User: The target is Endonuclease V from Roseiflexus sp., and both chains are numbered sequentially.

Target sequence: MDQSFDQPWPTSLAEARAIQQHIRTRIITHDAHGPIRTVAGVDTGYSGDSALAAVVVLAFPSLEVLDYAVARRQIDFPYVPGYLSFREAPAVLDALASLRIAPDLLICDGHGLAHPRRCGIASHLGVLTDLPSIGCAKSLLVGTHEPPPDVRGAWTPLHDQGEVVGAALRTRPGVRPVYVSIGHRVALETAIRFVMACVTRYRLPETTRAADALASHGRIPR

Starting nanobody: EVQLVESGGGLVQPGGSLTLSCAASGFTLSSYEMAWYRQAPGKKRELVAGITRRGKALYMDSVKGRFTISRDNAKNSVYLQMNSLRAEDTAVYYCATDKNPNGRLSYNSELLWGQGTLVTVSS

Here is the predicted structure of the unmutated complex.
């Protein structure tokens, strides 16, 4: 009975868009989270026809590694721009389910609201898990922004179709900005503060760095 | 040099059929996911069908049941069988793949496109 309840994933673009539209209605865009004592970095690597999800749980705000998990799934949704979550979410959900320590907040390598249908992977995962979540992407998917000042923590709003969907954030001087967006249960300015609290001396927050190392290179976080 | 070349387009009456072909050169198709897109005059380019490396297919709703995407890795080609064609299927059809198949595909991917093949469905 338990294995007969595989979660159905979409088999058409119309079905996928309907799922994204439904999830969009469930996103909470204001602070609605408890105390944040743990934060998880979420990333996905690719090997052959499989997605390899990595989740690394850090103590917050100390950023010490507390737990990690990996999971592998074959990719059954073809590549289509704006539908990344259908390729990656299955493996990420498996990795999250295998954690010993539950995270209070997800910081995903990817977008939340900064997405054509306002349902990037951070928002998709946040609604499915009902965890507070933030998108912290390396590059832009939608929208335009003014360049943020070249000062640590400076940011400018990211606009798409007359709507603020995220922020271009300067994590340190001299680097390209990262793109922060609401996933779920975290307001934008709060999301920026959480990301900056995870930034040390690198462009990317420690959550992203740890998850990427695990997903891409199999490097066990310490 | 890396190329995708579409062929098989033409003029067909409503209810007719065509098979489009896309030949890849300069790379091994079996390592890539492939898709067909189309662009009607004055419209944005839109996905028609996609196929994973394992052969799992996805279709836009308006063509599901009428179109079939397939791949033949031995011939380094992907195909689109189009049946029960309608006037609204008139478009230039393109095959496409991600230039970086081992990278993260959706947010920064730059697609490699073919030149396109015209399909006209008209009485």
């Amino acid at each position: 009975m338990d294995q007969s309840f595989d979660q159905p994933w979409p088999t058409s673009l119309a079905e996928a868009r309907a799922i994204q539209q439904h999830i969009r209605t469930r996103i909470i865009t204001h602070d609605a989270h408890g105390p944040i004592r743990t934060v998880a970095g979420v990333d996905t690597g690719y090997s052959g026809d499989s997605a390899l999800a990595a989740v690394v749980v850090l103590a917050f705000p100390s950023l010490e590694v507390l737990d990690y998990a990996v999971a592998r799934r074959q990719i059954d949704f073809p590549y289509v721009p704006g539908y990344l979550s259908f390729r990656e979410a299955p493996a990420v959900l498996d990795a999250l389910a295998s954690l010993r320590i539950a995270p209070d907040l997800l910081i995903c390598d990817g977008h939340g609201l900064a997405h054509p249908r306002r349902c990037g992977i951070a928002s998709h995962l946040g609604v499915l898990t009902d965890l507070p979540s933030i998108g912290c992407a390396k590059s832009l998917l939608v929208g335009t922004h003014e360049p943020p000042p070249d000062v640590r923590g400076a940011w400018t709003p990211l606009h798409d179709q007359g709507e603020v969907v995220g922020a271009a954030l300067r994590t340190r001087p001299g680097v390209r900005p990262v793109y922060v967006s609401i996933g779920h249960r975290v307001a934008l300015e709060t999301a920026i503060r959480f990301v900056m609290a995870c930034v040390t001396r690198y462009r990317l927050p420690e959550t992203t760095r740890a998850a990427d190392a695990l997903a891409s290179h199999g490097r066990i976080p310490r | 040099e890396v190329q995708l070349v579409e062929s098989g387009g033409g003029l067909v009456q409503p209810g007719g059929s065509l098979t489009l072909s896309c030949a890849a050169s300069g790379f091994t198709l079996s390592s890539y996911e492939m898709a067909w897109y189309r662009q009607a005059p004055g419209k944005k380019r839109e996905l028609v069908a996609g196929i994973t490396r394992r052969g799992k297919a996805l279709y836009m709703d308006s063509v599901k049941g009428r179109f079939t995407i397939s791949r033949d890795n031995a011939k380094n080609s992907v195909y689109l069988q189009m049946n029960s064609l309608r006037a609204e299927d008139t478009a230039v059809y393109y095959c496409a793949t991600d230039k970086n198949p081992n990278g993260r595909l959706s947010y920064n991917s730059e697609l490699l496109w073919g030149q396109g093949t015209l399909v006209t469905v008209s009485s």

Advisor: All structures and binding effects here are computed predictions, not measurements.

User: With L111F, is binding to the target tightened or loosened?

Advisor: Seemingly neither, as modelled. Leu111 in the binder's CDR3 has no steady contact, while Phe111 rests against target Tyr79. Other contacts form and two salt bridges disappear, so the changes may cancel. The starting design remains the reference, the best so far.

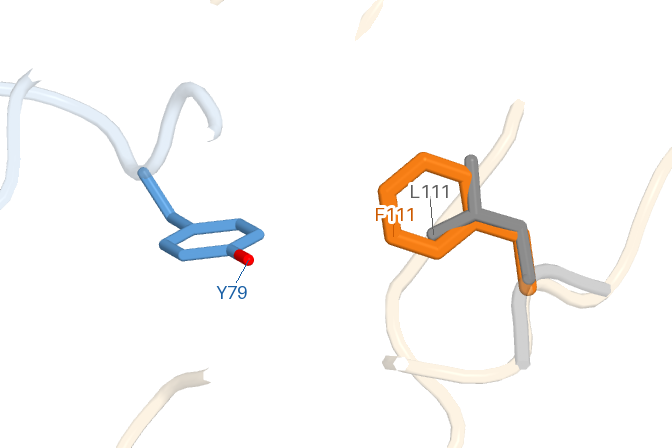
L111F beside target Tyr79, with the old binder laid onto the new pose, the old side chain gray, the new orange and target residues blue. Only one of the repeated predictions is pictured each time, with dashes for its possible hydrogen bonds; a bond that most other predictions lack is treated as absent in the text.

User: What does T52L with R104T do to affinity?

Advisor: It probably reduces predicted affinity. Thr52 in CDR2 touches target Asp76 and Pro78, and Arg104 in CDR3 forms salt bridges with target Asp43, Glu88 and Asp109. The variant cannot be placed reliably, so added bulk, lost charge or both could be responsible. Neither swap is kept.

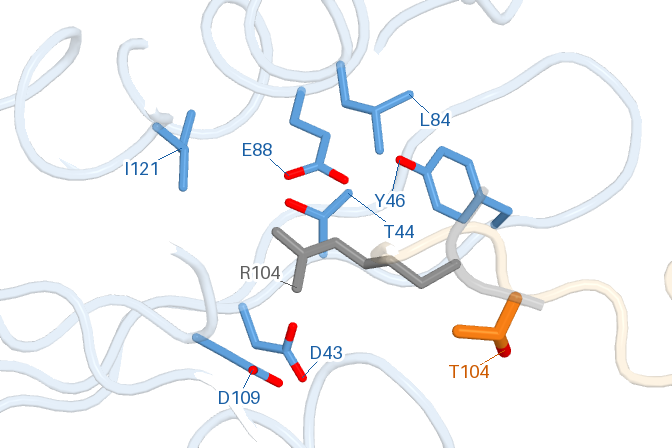
R104T with target Asp43, Tyr46, Glu88 and Asp109.

User: Could Y107E give the binder a tighter hold?

Advisor: Yes, a tighter hold is predicted. Tyr107 in CDR3 lies against target Leu84, His111 and Leu141. Glu107 keeps both leucine contacts, and binder Asn108 gains a hydrogen bond to the backbone of target Leu140. A slimmer side chain may let the loop settle, though no salt bridge accounts for a benefit from its charge. This variant becomes the reference.

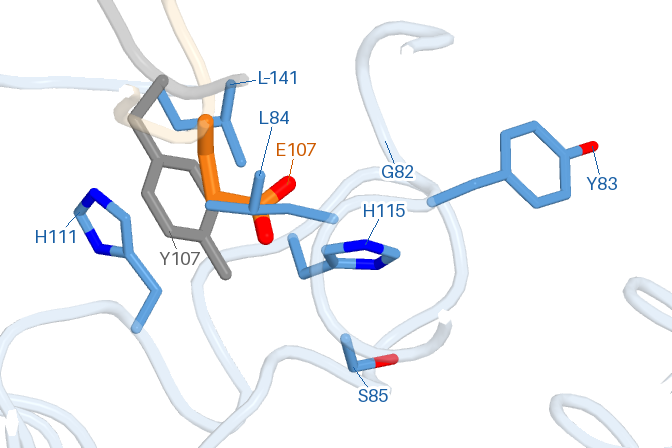
Y107E with target Leu84, His111 and Leu141.

User: Is the N108F variant predicted to strengthen or weaken binding?

Advisor: Neither; predicted binding stays about the same. Binder Asn108 hydrogen-bonds to target Ser139 and the Leu140 backbone, whereas Phe108 leans on those residues and Leu141. Nonpolar contact seems to offset the lost bonds, and the reference stands.

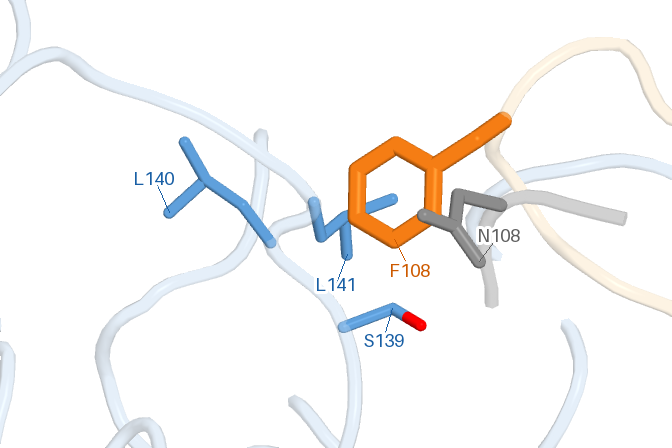
N108F with target Ser139, Leu140 and Leu141.

User: With R54H, is binding tightened or loosened?

Advisor: Tightened, by the look of the prediction. Arg54 in CDR2 touches target Asp49 and hydrogen-bonds to Gln74. His54 hydrogen-bonds to both target Gln74 and Asp76, so its compact polar ring may suit this patch in the present design. The swap is carried forward.

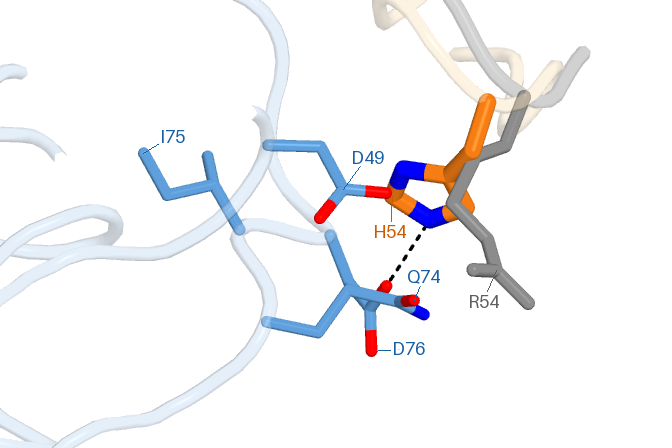
R54H with target Asp49, Gln74 and Asp76.

User: What does N108W do to affinity?

Advisor: It leaves computed affinity about where it is. Binder Trp108 trades asparagine's hydrogen bond to the target Leu140 backbone for one from its own backbone to target Tyr79. Neither aromatic residue shows an advantage here, so Asn108 stays.

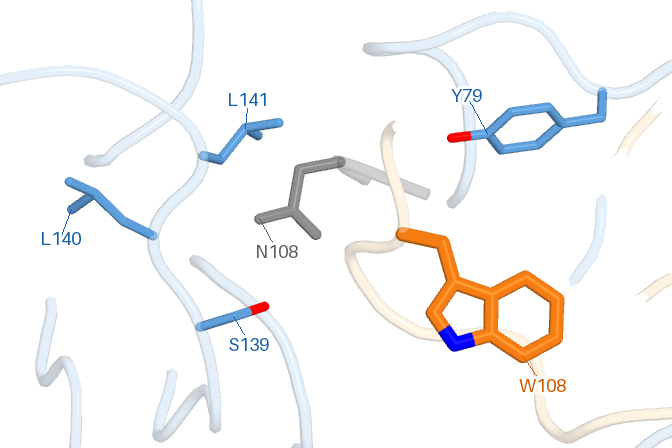
N108W with target Tyr79, Ser139, Leu140 and Leu141.

User: Could L58A give the binder a tighter hold?

Advisor: No, a far looser hold is predicted. Leu58 in CDR2 nestles among target Thr11, Ser12, Leu13, Phe77 and Pro78. The variant has no dependable placement, but alanine is plausibly too short to fill that largely nonpolar space. Leu58 is retained.

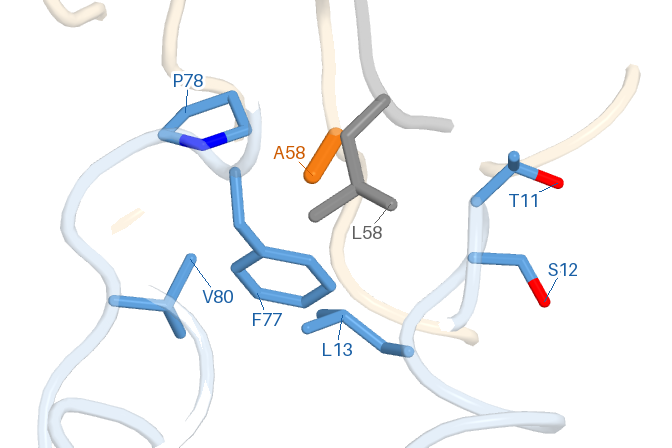
L58A with target Thr11, Leu13, Phe77 and Pro78.

User: Is H54S together with L58A predicted to strengthen or weaken binding?

Advisor: It is predicted to weaken it greatly. The binder gives up the ring that bonds to target Gln74 and Asp76 as well as the leucine, and its new contacts are uncertain. L58A alone already does great damage, so this says little about serine. Both swaps are dropped.

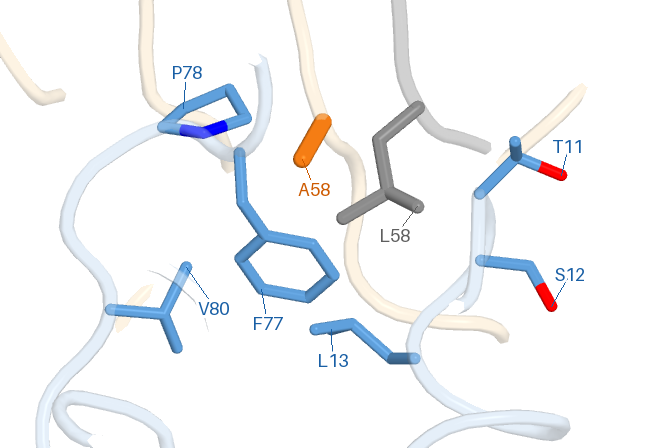
L58A in the paired variant, with target Leu13, Phe77 and Pro78.

User: With K56G, is binding tightened or loosened?

Advisor: Sharply loosened, according to the prediction. Lys56 in CDR2 lies against target Asp76, and no trustworthy complex emerges with glycine. Removing the side chain may cost that contact and make the loop too flexible. The reference is unchanged.

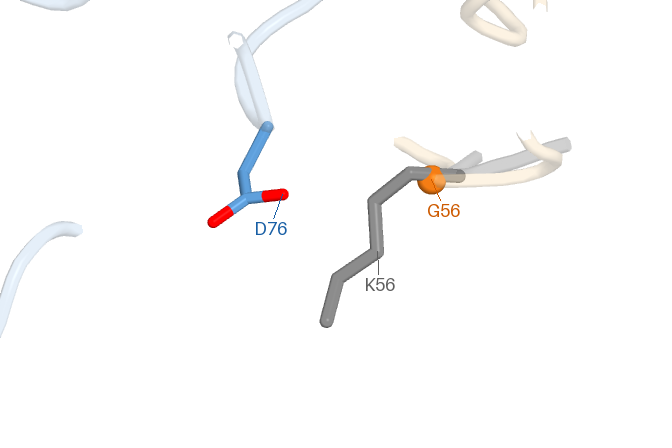
K56G with target Asp76.

User: What do D98V and L111F together do to affinity?

Advisor: They raise predicted affinity greatly. In CDR3, Asp98 has no steady contact, whereas Val98 meets target Tyr79. Binder Leu111 by now touches that tyrosine too, and Phe111 extends the contact to target Pro81. Elsewhere, binder Tyr59 and Lys64 gain hydrogen bonds to target Leu13 and Thr11, respectively.

The pair plausibly builds a nonpolar seat for the tyrosine ring. L111F alone makes little difference in the starting design, but D98V is not tested alone, so the credit stays with the pair. Both enter the reference.

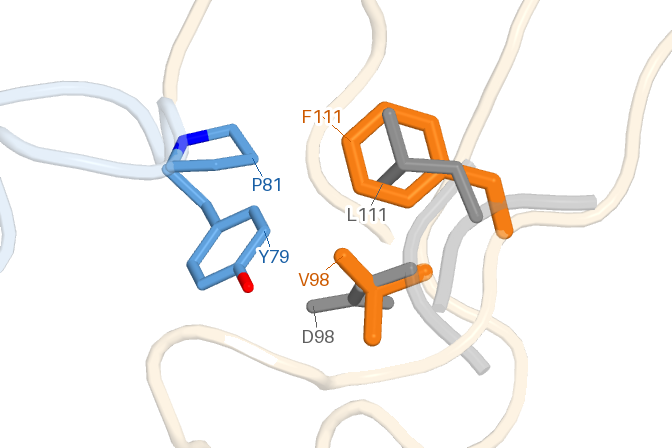
D98V and L111F with target Tyr79 and Pro81.

User: Could H54S with R104T give a tighter hold?

Advisor: No, the modelled hold is slightly looser. Binder His54 here hydrogen-bonds to target Asp49, Gln74 and Asp76, while serine reaches only Gln74. Binder Arg104 now forms salt bridges with target Asp43 and Asp212, while threonine just grazes Asp212 and Ser216. Losing the arginine may also ease repulsion from target Lys138, softening the cost. The two effects cannot be separated, and neither swap is kept.

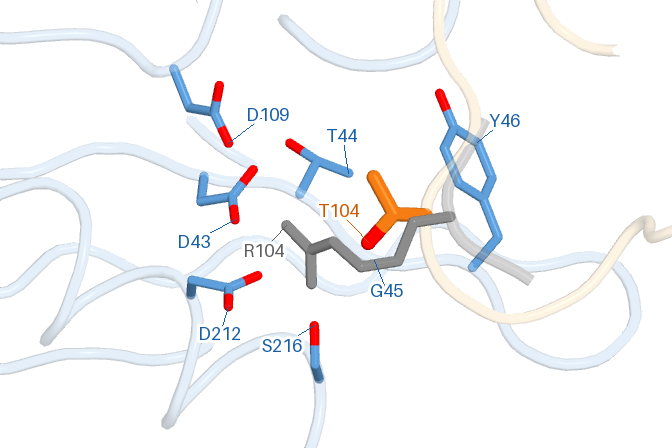
R104T with target Asp43, Asp212 and Ser216.

User: Is E33M with L105F predicted to strengthen or weaken binding?

Advisor: It is predicted to weaken it severely. Glu33 in CDR1 forms a salt bridge with target Arg87 and a hydrogen bond to the Tyr79 backbone, while Leu105 in CDR3 touches target Tyr46 and Tyr79. Methionine lacks the charge, and phenylalanine may crowd its neighbours, but the variant's position is too uncertain to tell which matters. The reference stands.

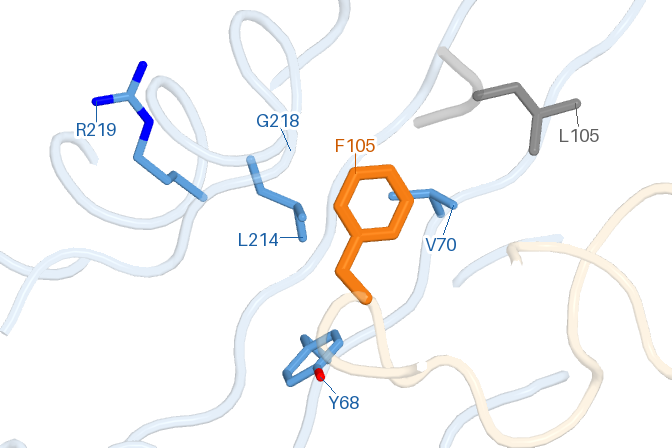
L105F, with the old binder laid onto the new pose, and target Tyr68, Val70, Leu214 and Arg219.

User: With E33I alone, is binding tightened or loosened?

Advisor: Much loosened, as modelled. Binder Ile33 touches target Pro78 and Tyr79 but makes neither glutamate's salt bridge to target Arg87 nor its hydrogen bond. Nonpolar contact apparently cannot replace that polar anchor, so Glu33 stays.

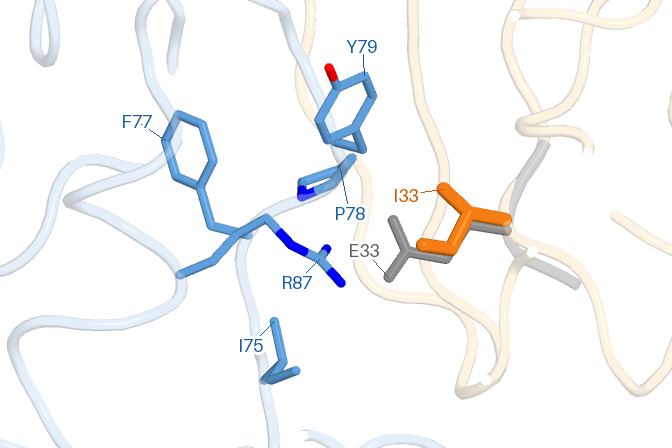
E33I with target Pro78, Tyr79 and Arg87.

User: What does K56V do to affinity?

Advisor: It leaves expected affinity much the same. Binder Val56 rests against target Asp76 just as lysine does. Set beside the glycine variant, this suggests that having a side chain matters more than its positive charge. The reference keeps Lys56.

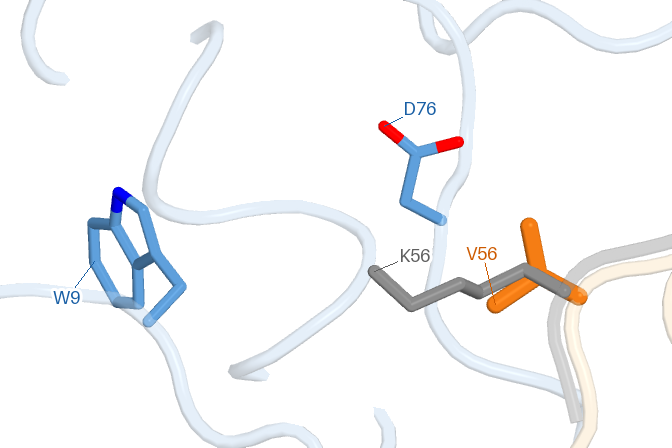
K56V with target Trp9 and Asp76.

User: Could L58W give the binder a tighter hold?

Advisor: No, the predicted hold is far looser. Binder Trp58 keeps leucine's contacts, touches target Leu13 and hydrogen-bonds to the target Thr11 backbone. However, binder Leu47 loses target Leu13, and binder Thr52 loses target Phe77 and Pro78. The large ring may push its neighbours off the surface, and the swap is dropped.

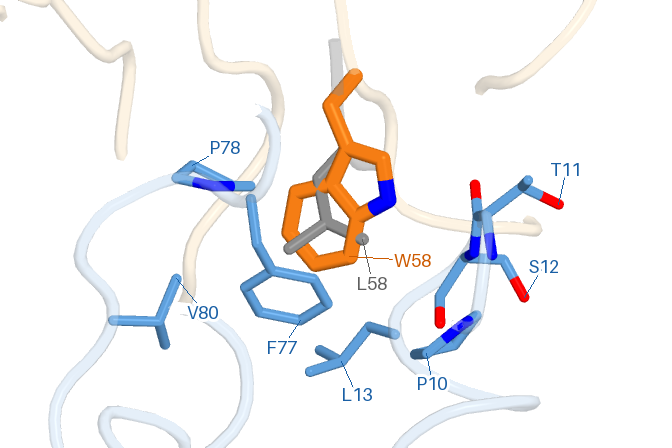
L58W with target Thr11, Leu13, Phe77 and Pro78.

User: Is the S109M variant predicted to strengthen or weaken binding?

Advisor: Neither; predicted binding hardly moves. In CDR3, Ser109 and Met109 both touch target Tyr79 and hydrogen-bond to it through their backbone, which may explain why the side chain matters little. Ser109 remains.

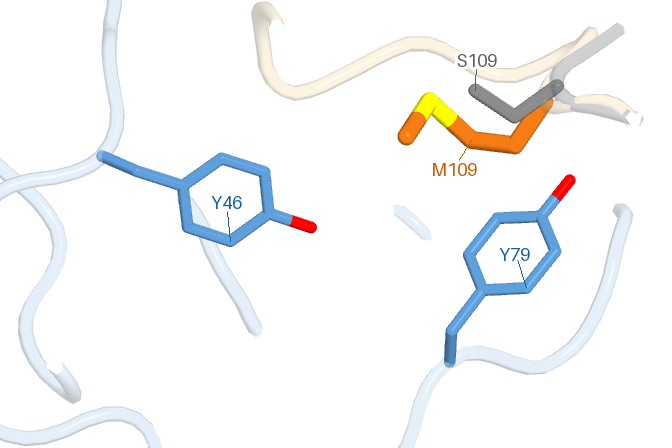
S109M with target Tyr46 and Tyr79.

User: With H54R, is binding tightened or loosened?

Advisor: Seemingly neither, in the prediction. Binder Arg54 keeps histidine's hydrogen bond to target Gln74 and replaces those to Asp49 and Asp76 with salt bridges. Arginine lacks these bridges just before the earlier R54H swap, so histidine's advantage appears to depend on the rest of the binder. His54 stays.

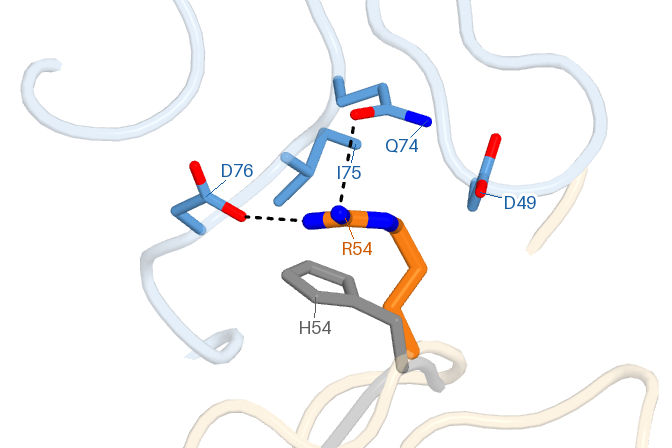
H54R with target Asp49, Gln74 and Asp76.

User: Which design comes out best overall?

Advisor: The one carrying R54H, D98V, Y107E and L111F. Its interface is confidently modelled, and it is predicted to bind far better than the start.

Final sequence: EVQLVESGGGLVQPGGSLTLSCAASGFTLSSYEMAWYRQAPGKKRELVAGITRHGKALYMDSVKGRFTISRDNAKNSVYLQMNSLRAEDTAVYYCATVKNPNGRLSENSEFLWGQGTLVTVSS

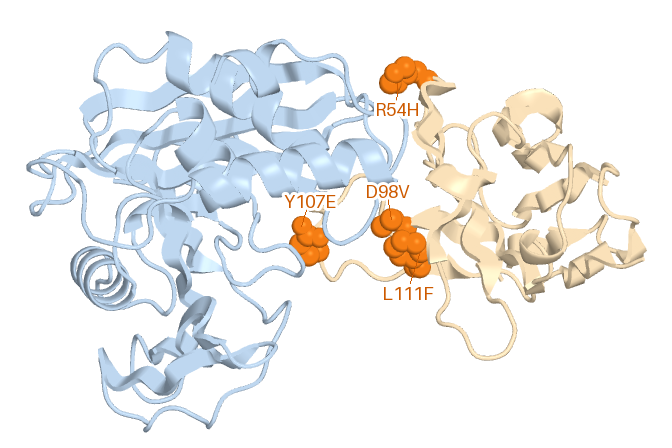
The whole final complex, with the target pale blue, the binder pale orange and side chains that differ from the start as orange spheres.

User: What does this target want from a binder?

Advisor: The predictions favor a grip centred on the target's Tyr79 loop. Binder Glu33 supplies an acidic anchor to that backbone and to target Arg87, while Val98 and Phe111 together offer the tyrosine a nonpolar surface. Binder position 58 does best with a medium-sized hydrophobic residue against target Phe77 and Pro78.

Around that core, they favor histidine or arginine at binder position 54, facing target Asp49, Gln74 and Asp76, a side chain such as lysine or valine at 56, and glutamate over tyrosine at 107. Binder Arg104 seems worth keeping near the target's acidic residues, though it is never changed alone. Binder positions 108 and 109 tolerate larger residues without gain.

The swaps to avoid, on these predictions, are a nonpolar residue at binder position 33, glycine at 56, and anything much smaller or larger than leucine at 58.